Fitting a minibinder to a sigma-70 region 2 domain

How can a small protein cover a surface that is partly greasy and partly charged? The site considered here, on an RNA polymerase sigma-70 region 2 domain-containing protein from Actinomycetes, is mostly helical and sets aliphatic and aromatic side chains among arginines and a glutamate. A binder must bury the nonpolar groups without stranding the charged ones. All the structures and effects described here are computational predictions, and none has been checked by experiment.

The target sequence is MASTPQHAAGDELTDRFLAYRELLFSVVYTMLGSVADTEDVLQDVWLAWAGRHRDPGAEPVENPRAYLVRVAANAALAKRAEVNRRRETYVGQWLPEPRE

The starting binder, 63 residues long, is NEYERLKRLFKEAAEELIRMLENDENPDSGVPFTPEQQRVIERAARIAKRYRRVLRRLEAAAQ

Predicted structure:
Amino acid sequence: MASTPQHAAGDELTDRFLAYRELLFSVVYTMLGSVADTEDVLQDVWLAWAGRHRDPGAEPVENPRAYLVRVAANAALAKRAEVNRRRETYVGQWLPEPRE
Amino acid sequence: NEYERLKRLFKEAAEELIRMLENDENPDSGVPFTPEQQRVIERAARIAKRYRRVLRRLEAAAQ
């Protein structure tokens, strides 16, 4: 079975994202301080990145590094605000809450 | 101690990075970061890697 341009294009998209993943992780982790929250943000960044490439009207991203850092940073700022709201709700509790 | 210093550096780098990103005039774009912005990003990334390495060592020692 011969490779198709569609399959090769999908691999390139993933490879470009993976090339920046370590940087994106470090930036988001600095902002959130949690591996779990950082991974959640990176998943959202991947979905935005992949979704942009499915949009036939979207322009190619000329500077993916700067674009991805900004997208990740904005997602992290939003996540940080959400986490802070939940912490305010739980202020005064004397026991850590289980995840569930 | 050395862990406490690194934790303080991590918090300081986080504050600097967040302030920079909150004031960024080019959100969600491919406009290159300025040299000053790039230095803030790179410093935060270096400190985060060191901080995570120390945390992983402490977790491994607790096993």

The binder's first helix lies across target Y29, T30 and M31 and extends to L77 and R80. A loop then wraps around target R70, and the second helix meets target R65, E22, F25 and Y29. Each mutant is compared with the working design, the best one found so far, and replacements always refer to the binder.

What happens when G30L puts a side chain on a glycine in the loop? The replacement is predicted to be neutral. The glycine only grazes the target, whereas leucine rests against target Y67, and binder I41 gains contact with target V69. Elsewhere, binder D28 loses its hydrogen bond to target N74 and some packing disappears, so gains and losses may cancel. The glycine stays.

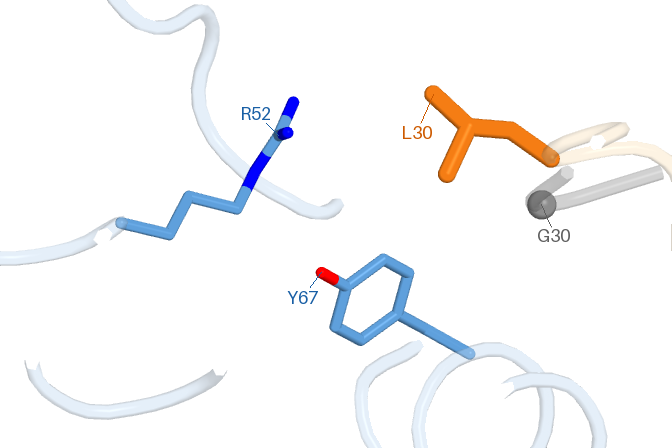
G30L near target R52 and Y67, with the old binder laid onto the new pose; in close-ups the old side chain is gray, the new one orange and target residues blue. In every panel, a dashed line is a polar contact in that particular model; the description keeps to bonds found in a majority of the models.

How does I41R, in the second helix, fare? It is predicted to be strongly deleterious. The isoleucine sits just within reach of target L23, V27 and V69, all nonpolar, and with arginine there is no reliable model of the complex. A long, charged side chain probably has no comfortable place in these surroundings, so I41 is retained.

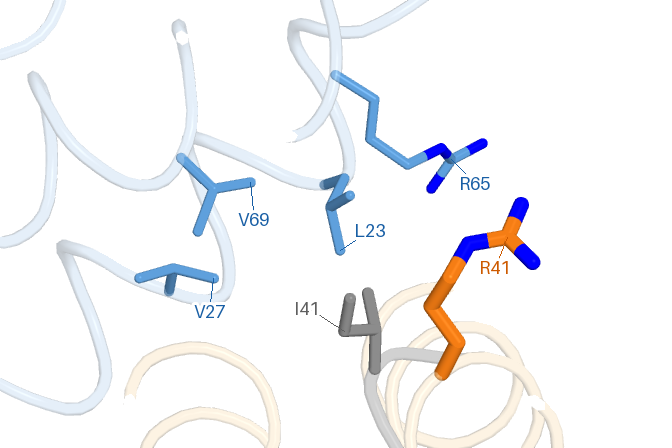
I41R with target L23, V27, R65 and V69.

What does F10Y/F33N do to the first helix and the loop? This mutant is predicted to be very harmful and is discarded. In the working design, F10 lies against target Y29 and T30, and F33 covers target A66, V69 and R70. The mutant cannot be placed with confidence. Trading a phenyl ring for a small amide is a plausible cause, but the added hydroxyl at position 10 could also contribute.

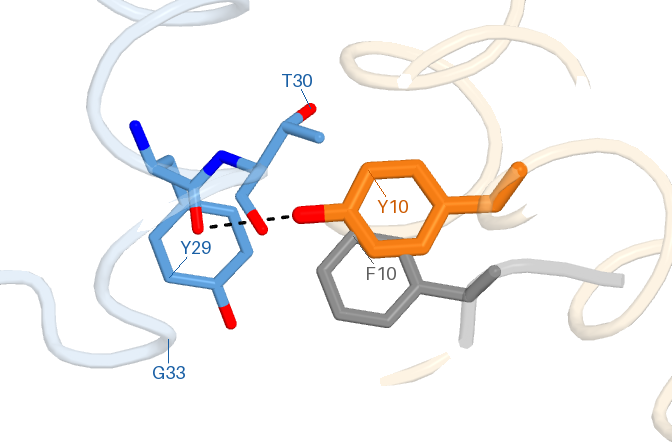
F10Y with target Y29, T30 and G33.

How does the loop respond to S29G/V31T? The pair is predicted to be harmless, though it earns no place in the working design. Both positions hydrogen-bond to target R70 through their backbone before and after, which may explain why these side chains can be exchanged. The bond from binder D28 to target N74 gives way to one from the backbone of binder P27.

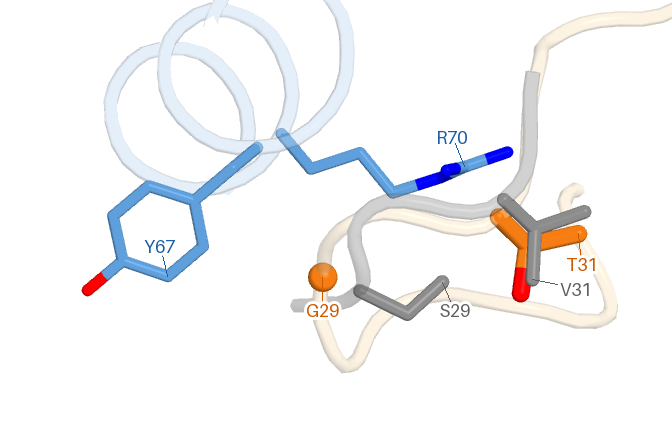
S29G/V31T with target Y67 and R70.

What follows from L17F/E42R, one replacement in each helix? The combination is predicted to be deleterious and is dropped. Phenylalanine touches the same target residues as leucine, V27, T30 and M31. At position 42, a glutamate on the fringe of target R65 becomes an arginine, putting like charges close together, and binder contacts with target R70, N74 and L77 also thin out. Repulsion is a reasonable suspect, although the larger ring is not cleared.

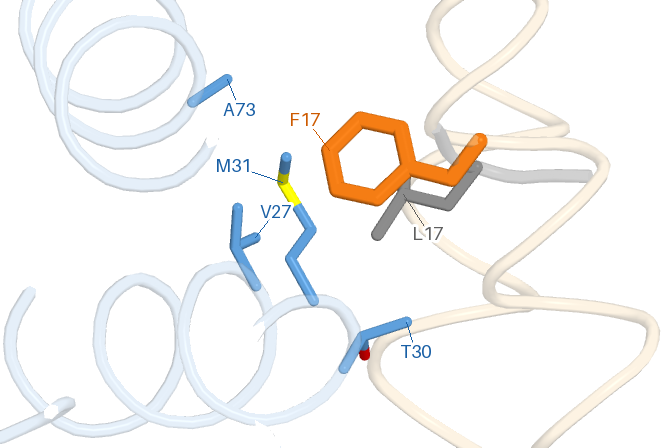
L17F with target V27, T30, M31 and A73.

What is the effect of F10W in the first helix? The prediction is neutral. Tryptophan keeps the packing against target Y29 and T30, reaches G33 and adds a hydrogen bond to T30. There is evidently room for the larger ring in the model, but the extra contacts bring no clear advantage, and F10 remains.

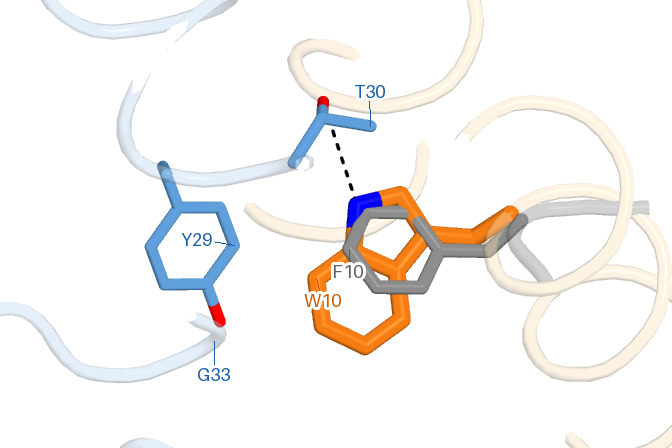
F10W with target Y29, T30 and G33.

What about Y51D/R52M, at neighboring positions in the second helix? The predicted effect is severely harmful. Binder Y51 originally brushes target Y29, while binder R52 lies against target F25 and Y29. Neither new side chain holds a lasting contact, and the binder adopts a different pose. This mutant, which is set aside, cannot by itself show which replacement is responsible.

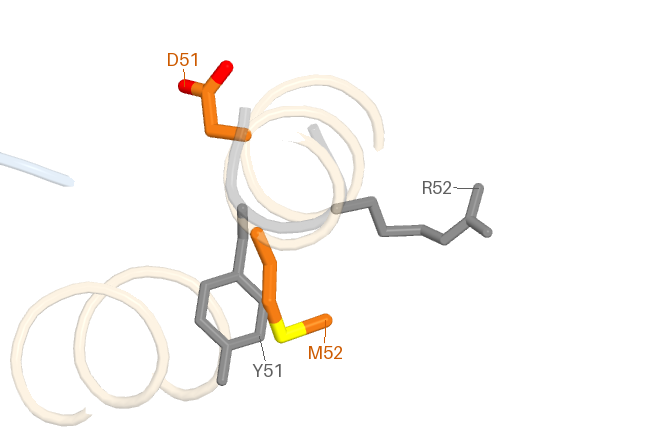
Y51D/R52M, with the old binder laid onto the new pose and no target residue near enough to draw.

And R52M alone? It is predicted to be harmless, and the working design is unchanged. Methionine packs against target F25 and Y29 as arginine does, suggesting that these rings need a long side chain more than a positive charge. The previous loss therefore points to Y51D, alone or in combination. The tyrosine may support the binder's shape in a way its slight target contact does not reveal.

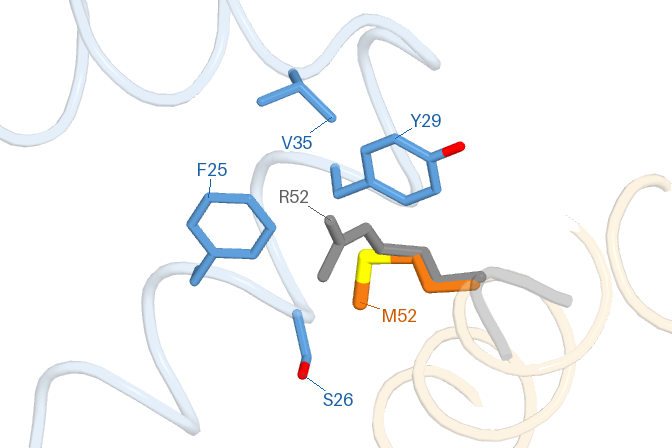
R52M with target F25, S26, Y29 and V35.

How does F33W/Q38P affect the loop and the second helix? It is predicted to be highly deleterious and is not kept. Tryptophan still meets target V69 and R70 but leaves A66, and proline cannot reproduce the glutamine's hydrogen bond to target R65. Binder S29 also loses its backbone bond to target R70. Either the bulkier ring or the proline's constraint on the helix could disturb the fit.

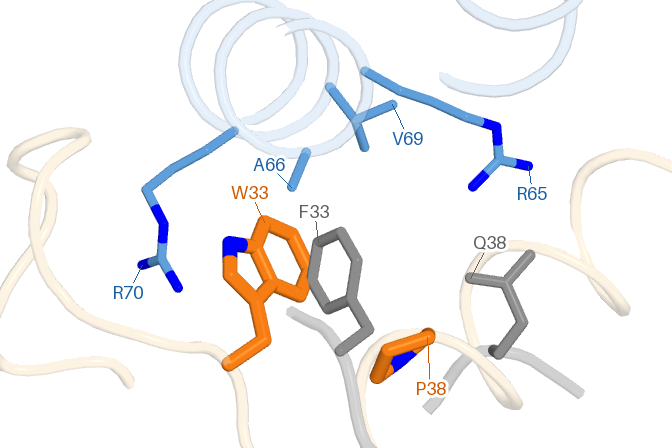
F33W/Q38P with target R65, A66, V69 and R70.

What comes of R19A/S29P, in the first helix and the loop? This pair is predicted to be beneficial and becomes the working design. Position 19 has no persistent target contact with either side chain. Proline 29 gives up the serine's backbone bond to target R70 and settles against target Y67 and V71. The backbone of binder P27 bonds to target N74, while some packing on target V27, R70 and L77 is lost. Proline may both supply nonpolar surface and stiffen the loop, but its share cannot be separated from that of R19A.

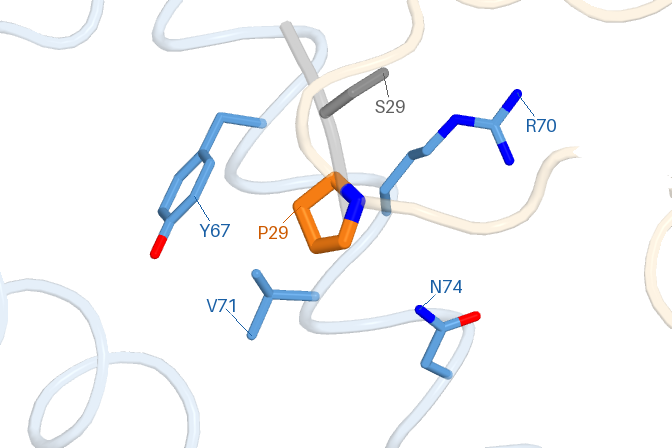
S29P with target Y67, R70, V71 and N74.

How does F10W behave in this new background? Again it is predicted to be neutral. As before, the indole keeps the phenylalanine's contacts with target Y29 and T30, extends to G33 and hydrogen-bonds to T30. Either aromatic residue appears to serve, and phenylalanine is carried forward.

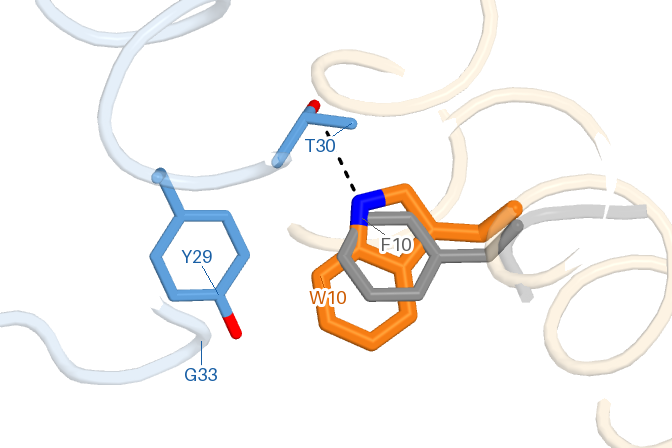
F10W in the new background, with target Y29, T30 and G33.

What does A14L/K49E do across the two helices? A strongly harmful effect is predicted, and neither replacement is adopted. Alanine 14 fits against target T30, whereas leucine meets target S26 and V27 in a shifted pose that also pulls binder F10 off target Y29 and T30. Lysine 49 forms a salt bridge with target E22, which glutamate cannot do. Crowding and charge reversal are both credible explanations.

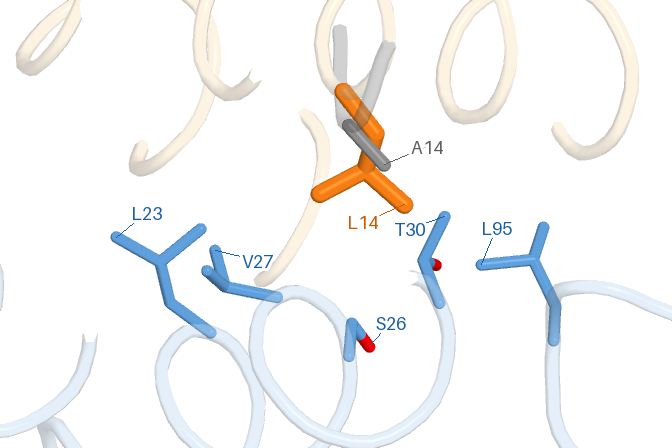
A14L with target L23, S26, V27, T30 and L95, the old binder laid onto the new pose.

How does the first helix take E15M/L17I? The mutant is predicted to be very deleterious and goes no further. Position 15 has no stable contact with the target before or after. Leucine 17 packs against target T30 and M31, but isoleucine only skims them and V27. Branching next to the backbone may give it an unsuitable shape, though an effect of E15M on the binder itself cannot be excluded.

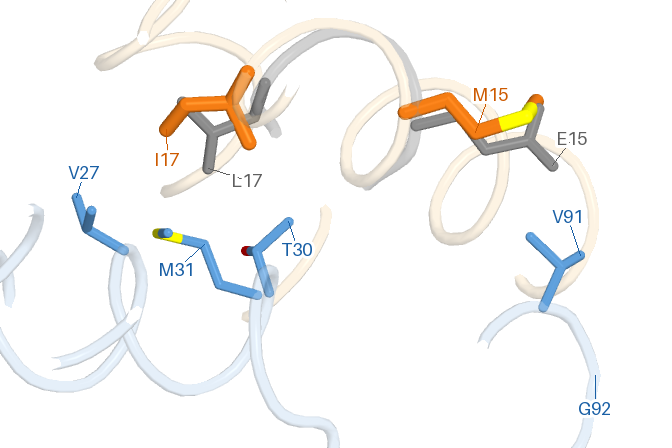
E15M/L17I with target V27, T30, M31, V91 and G92.

What is the result of Q38D in the second helix? It is predicted to be helpful and joins the working design. The glutamine's hydrogen bond to target R65 becomes a salt bridge from aspartate. Since this is the only replacement, the gain belongs to it, most likely because a carboxylate complements the arginine's positive charge better than an uncharged amide does.

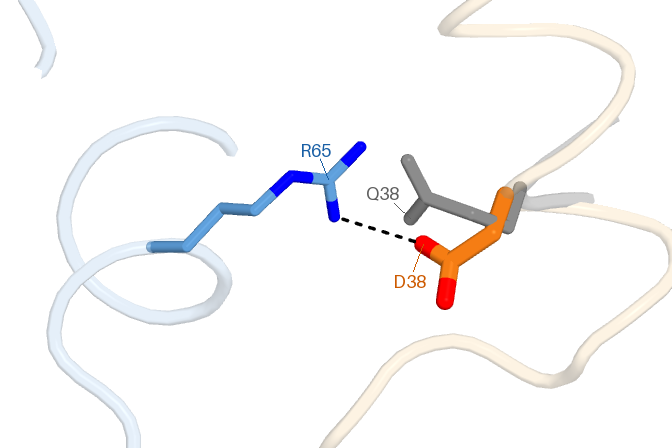
Q38D with target R65.

What does D28E, a longer acid in the loop, change? Its predicted effect is neutral, so the aspartate stays. Both side chains make only glancing contact with target R70. The additional methylene creates no salt bridge, and the charge is the same as before.

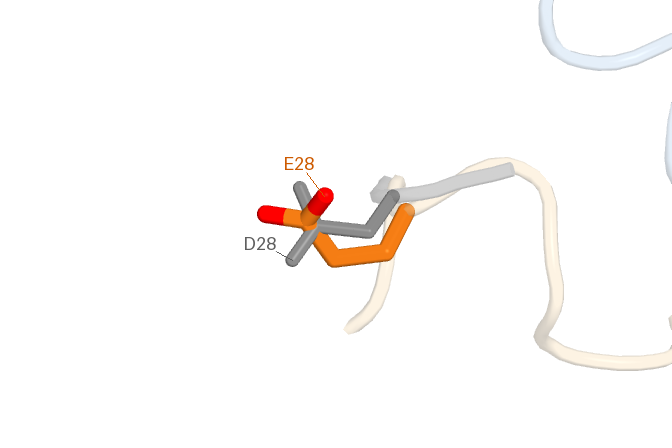
D28E, with no target residue near enough to draw.

How does L17M fare in the first helix? The replacement is predicted to be harmless but no improvement, and leucine is retained. Methionine preserves the packing on target T30 and M31 and adds V27. Its flexible, unbranched chain can presumably fill the space much as leucine does, which the isoleucine in the earlier mutant does not manage.

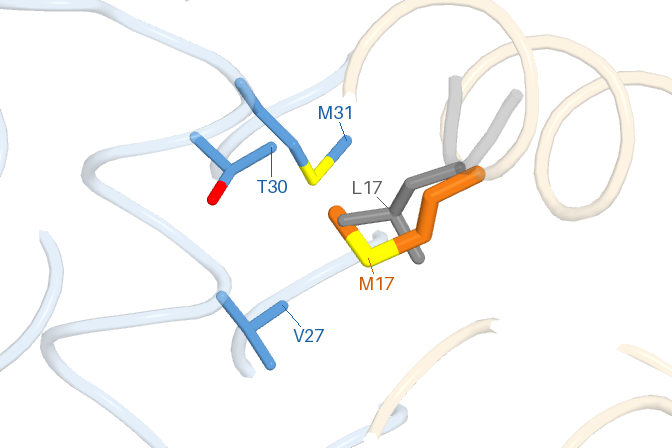
L17M with target V27, T30 and M31.

What happens with A14S/A44M, which replaces an alanine in each helix? The pair is predicted to be severely deleterious and is left behind. Serine 14 stays against target T30 and hydrogen-bonds to its backbone. Alanine 44 hardly reaches T30, whereas methionine presses on target S26, V27 and T30. These added contacts do not explain the loss. A polar group in a snug spot, or too much bulk between the helices and the target, might be responsible.

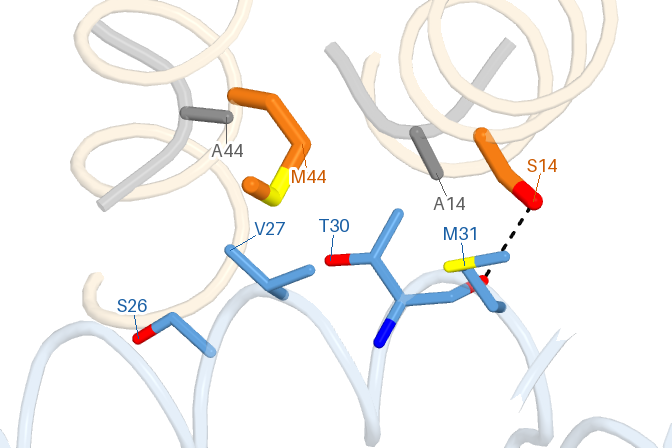
A14S/A44M with target S26, V27, T30 and M31.

What is the outcome of I18E/L55I, again one replacement per helix? It is predicted to be harmful, and the working design stands. Isoleucine 18 packs against target M31 and R80; glutamate forms a salt bridge with R80 but abandons M31, as does binder L17. Position 55 moves from the edge of target Y29 to target E97 and P98, and the loop's hydrogen bonds rearrange. The new ion pair may not repay the uncovering of M31, although L55I could share the blame.

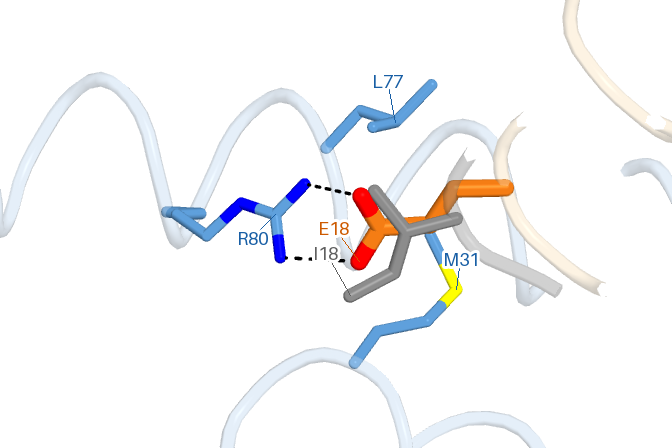
I18E with target M31, L77 and R80.

What does E42M do in the second helix? The model predicts a neutral effect, so glutamate is kept. In the working design it forms a salt bridge with target R65, while methionine instead lies against target L23. Nonpolar contact may compensate for the lost ion pair, particularly with binder D38 available to partner the arginine.

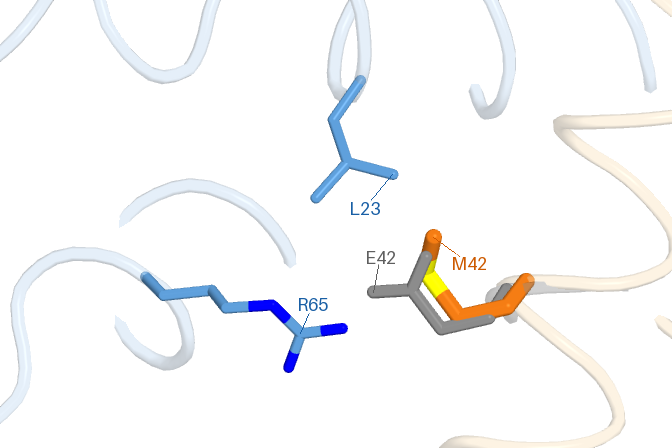
E42M with target L23 and R65.

The best design overall carries R19A/S29P/Q38D. It is predicted to be an improvement on the starting binder, and its interface is modelled with confidence.

Its sequence is NEYERLKRLFKEAAEELIAMLENDENPDPGVPFTPEQDRVIERAARIAKRYRRVLRRLEAAAQ

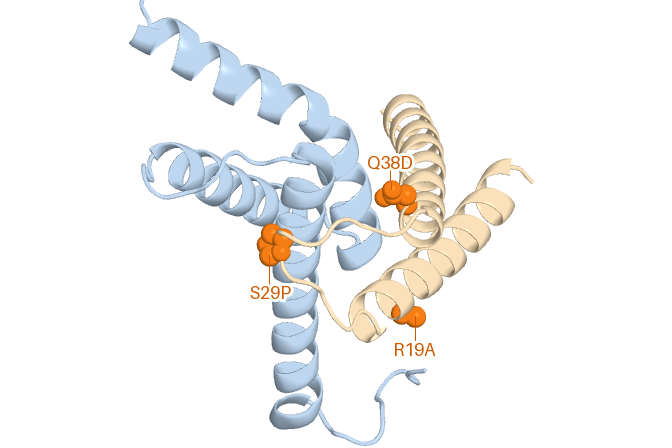
The whole final complex, with the target pale blue, the binder pale orange and side chains that differ from the start as orange spheres.

What, then, does this target want? The predictions favor nonpolar cover for target Y29, T30 and M31, supplied by phenylalanine or tryptophan at binder position 10, alanine at 14, leucine or methionine at 17, and I18 and L21. In the loop, they favor F33 over target A66, V69 and R70, and proline at 29 against target Y67 and V71, although that proline is assessed only alongside R19A. Binder D24 and the loop backbone hold target R70. In the second helix, the clearest preference is for aspartate at 38 opposite target R65. Binder K49 pairs with target E22, position 42 accepts glutamate or methionine, and position 52 accepts arginine or methionine against target F25 and Y29.

The predictions argue against arginine at binder position 41 and against losing Y51. More tentatively, since the evidence comes from paired replacements, they disfavor changing A14 or F33, enlarging A44, placing isoleucine at 17, glutamate at 18 or proline at 38, and facing target R65 or E22 with a like charge. Throughout, they favor a matched shape and charge over simply adding contacts.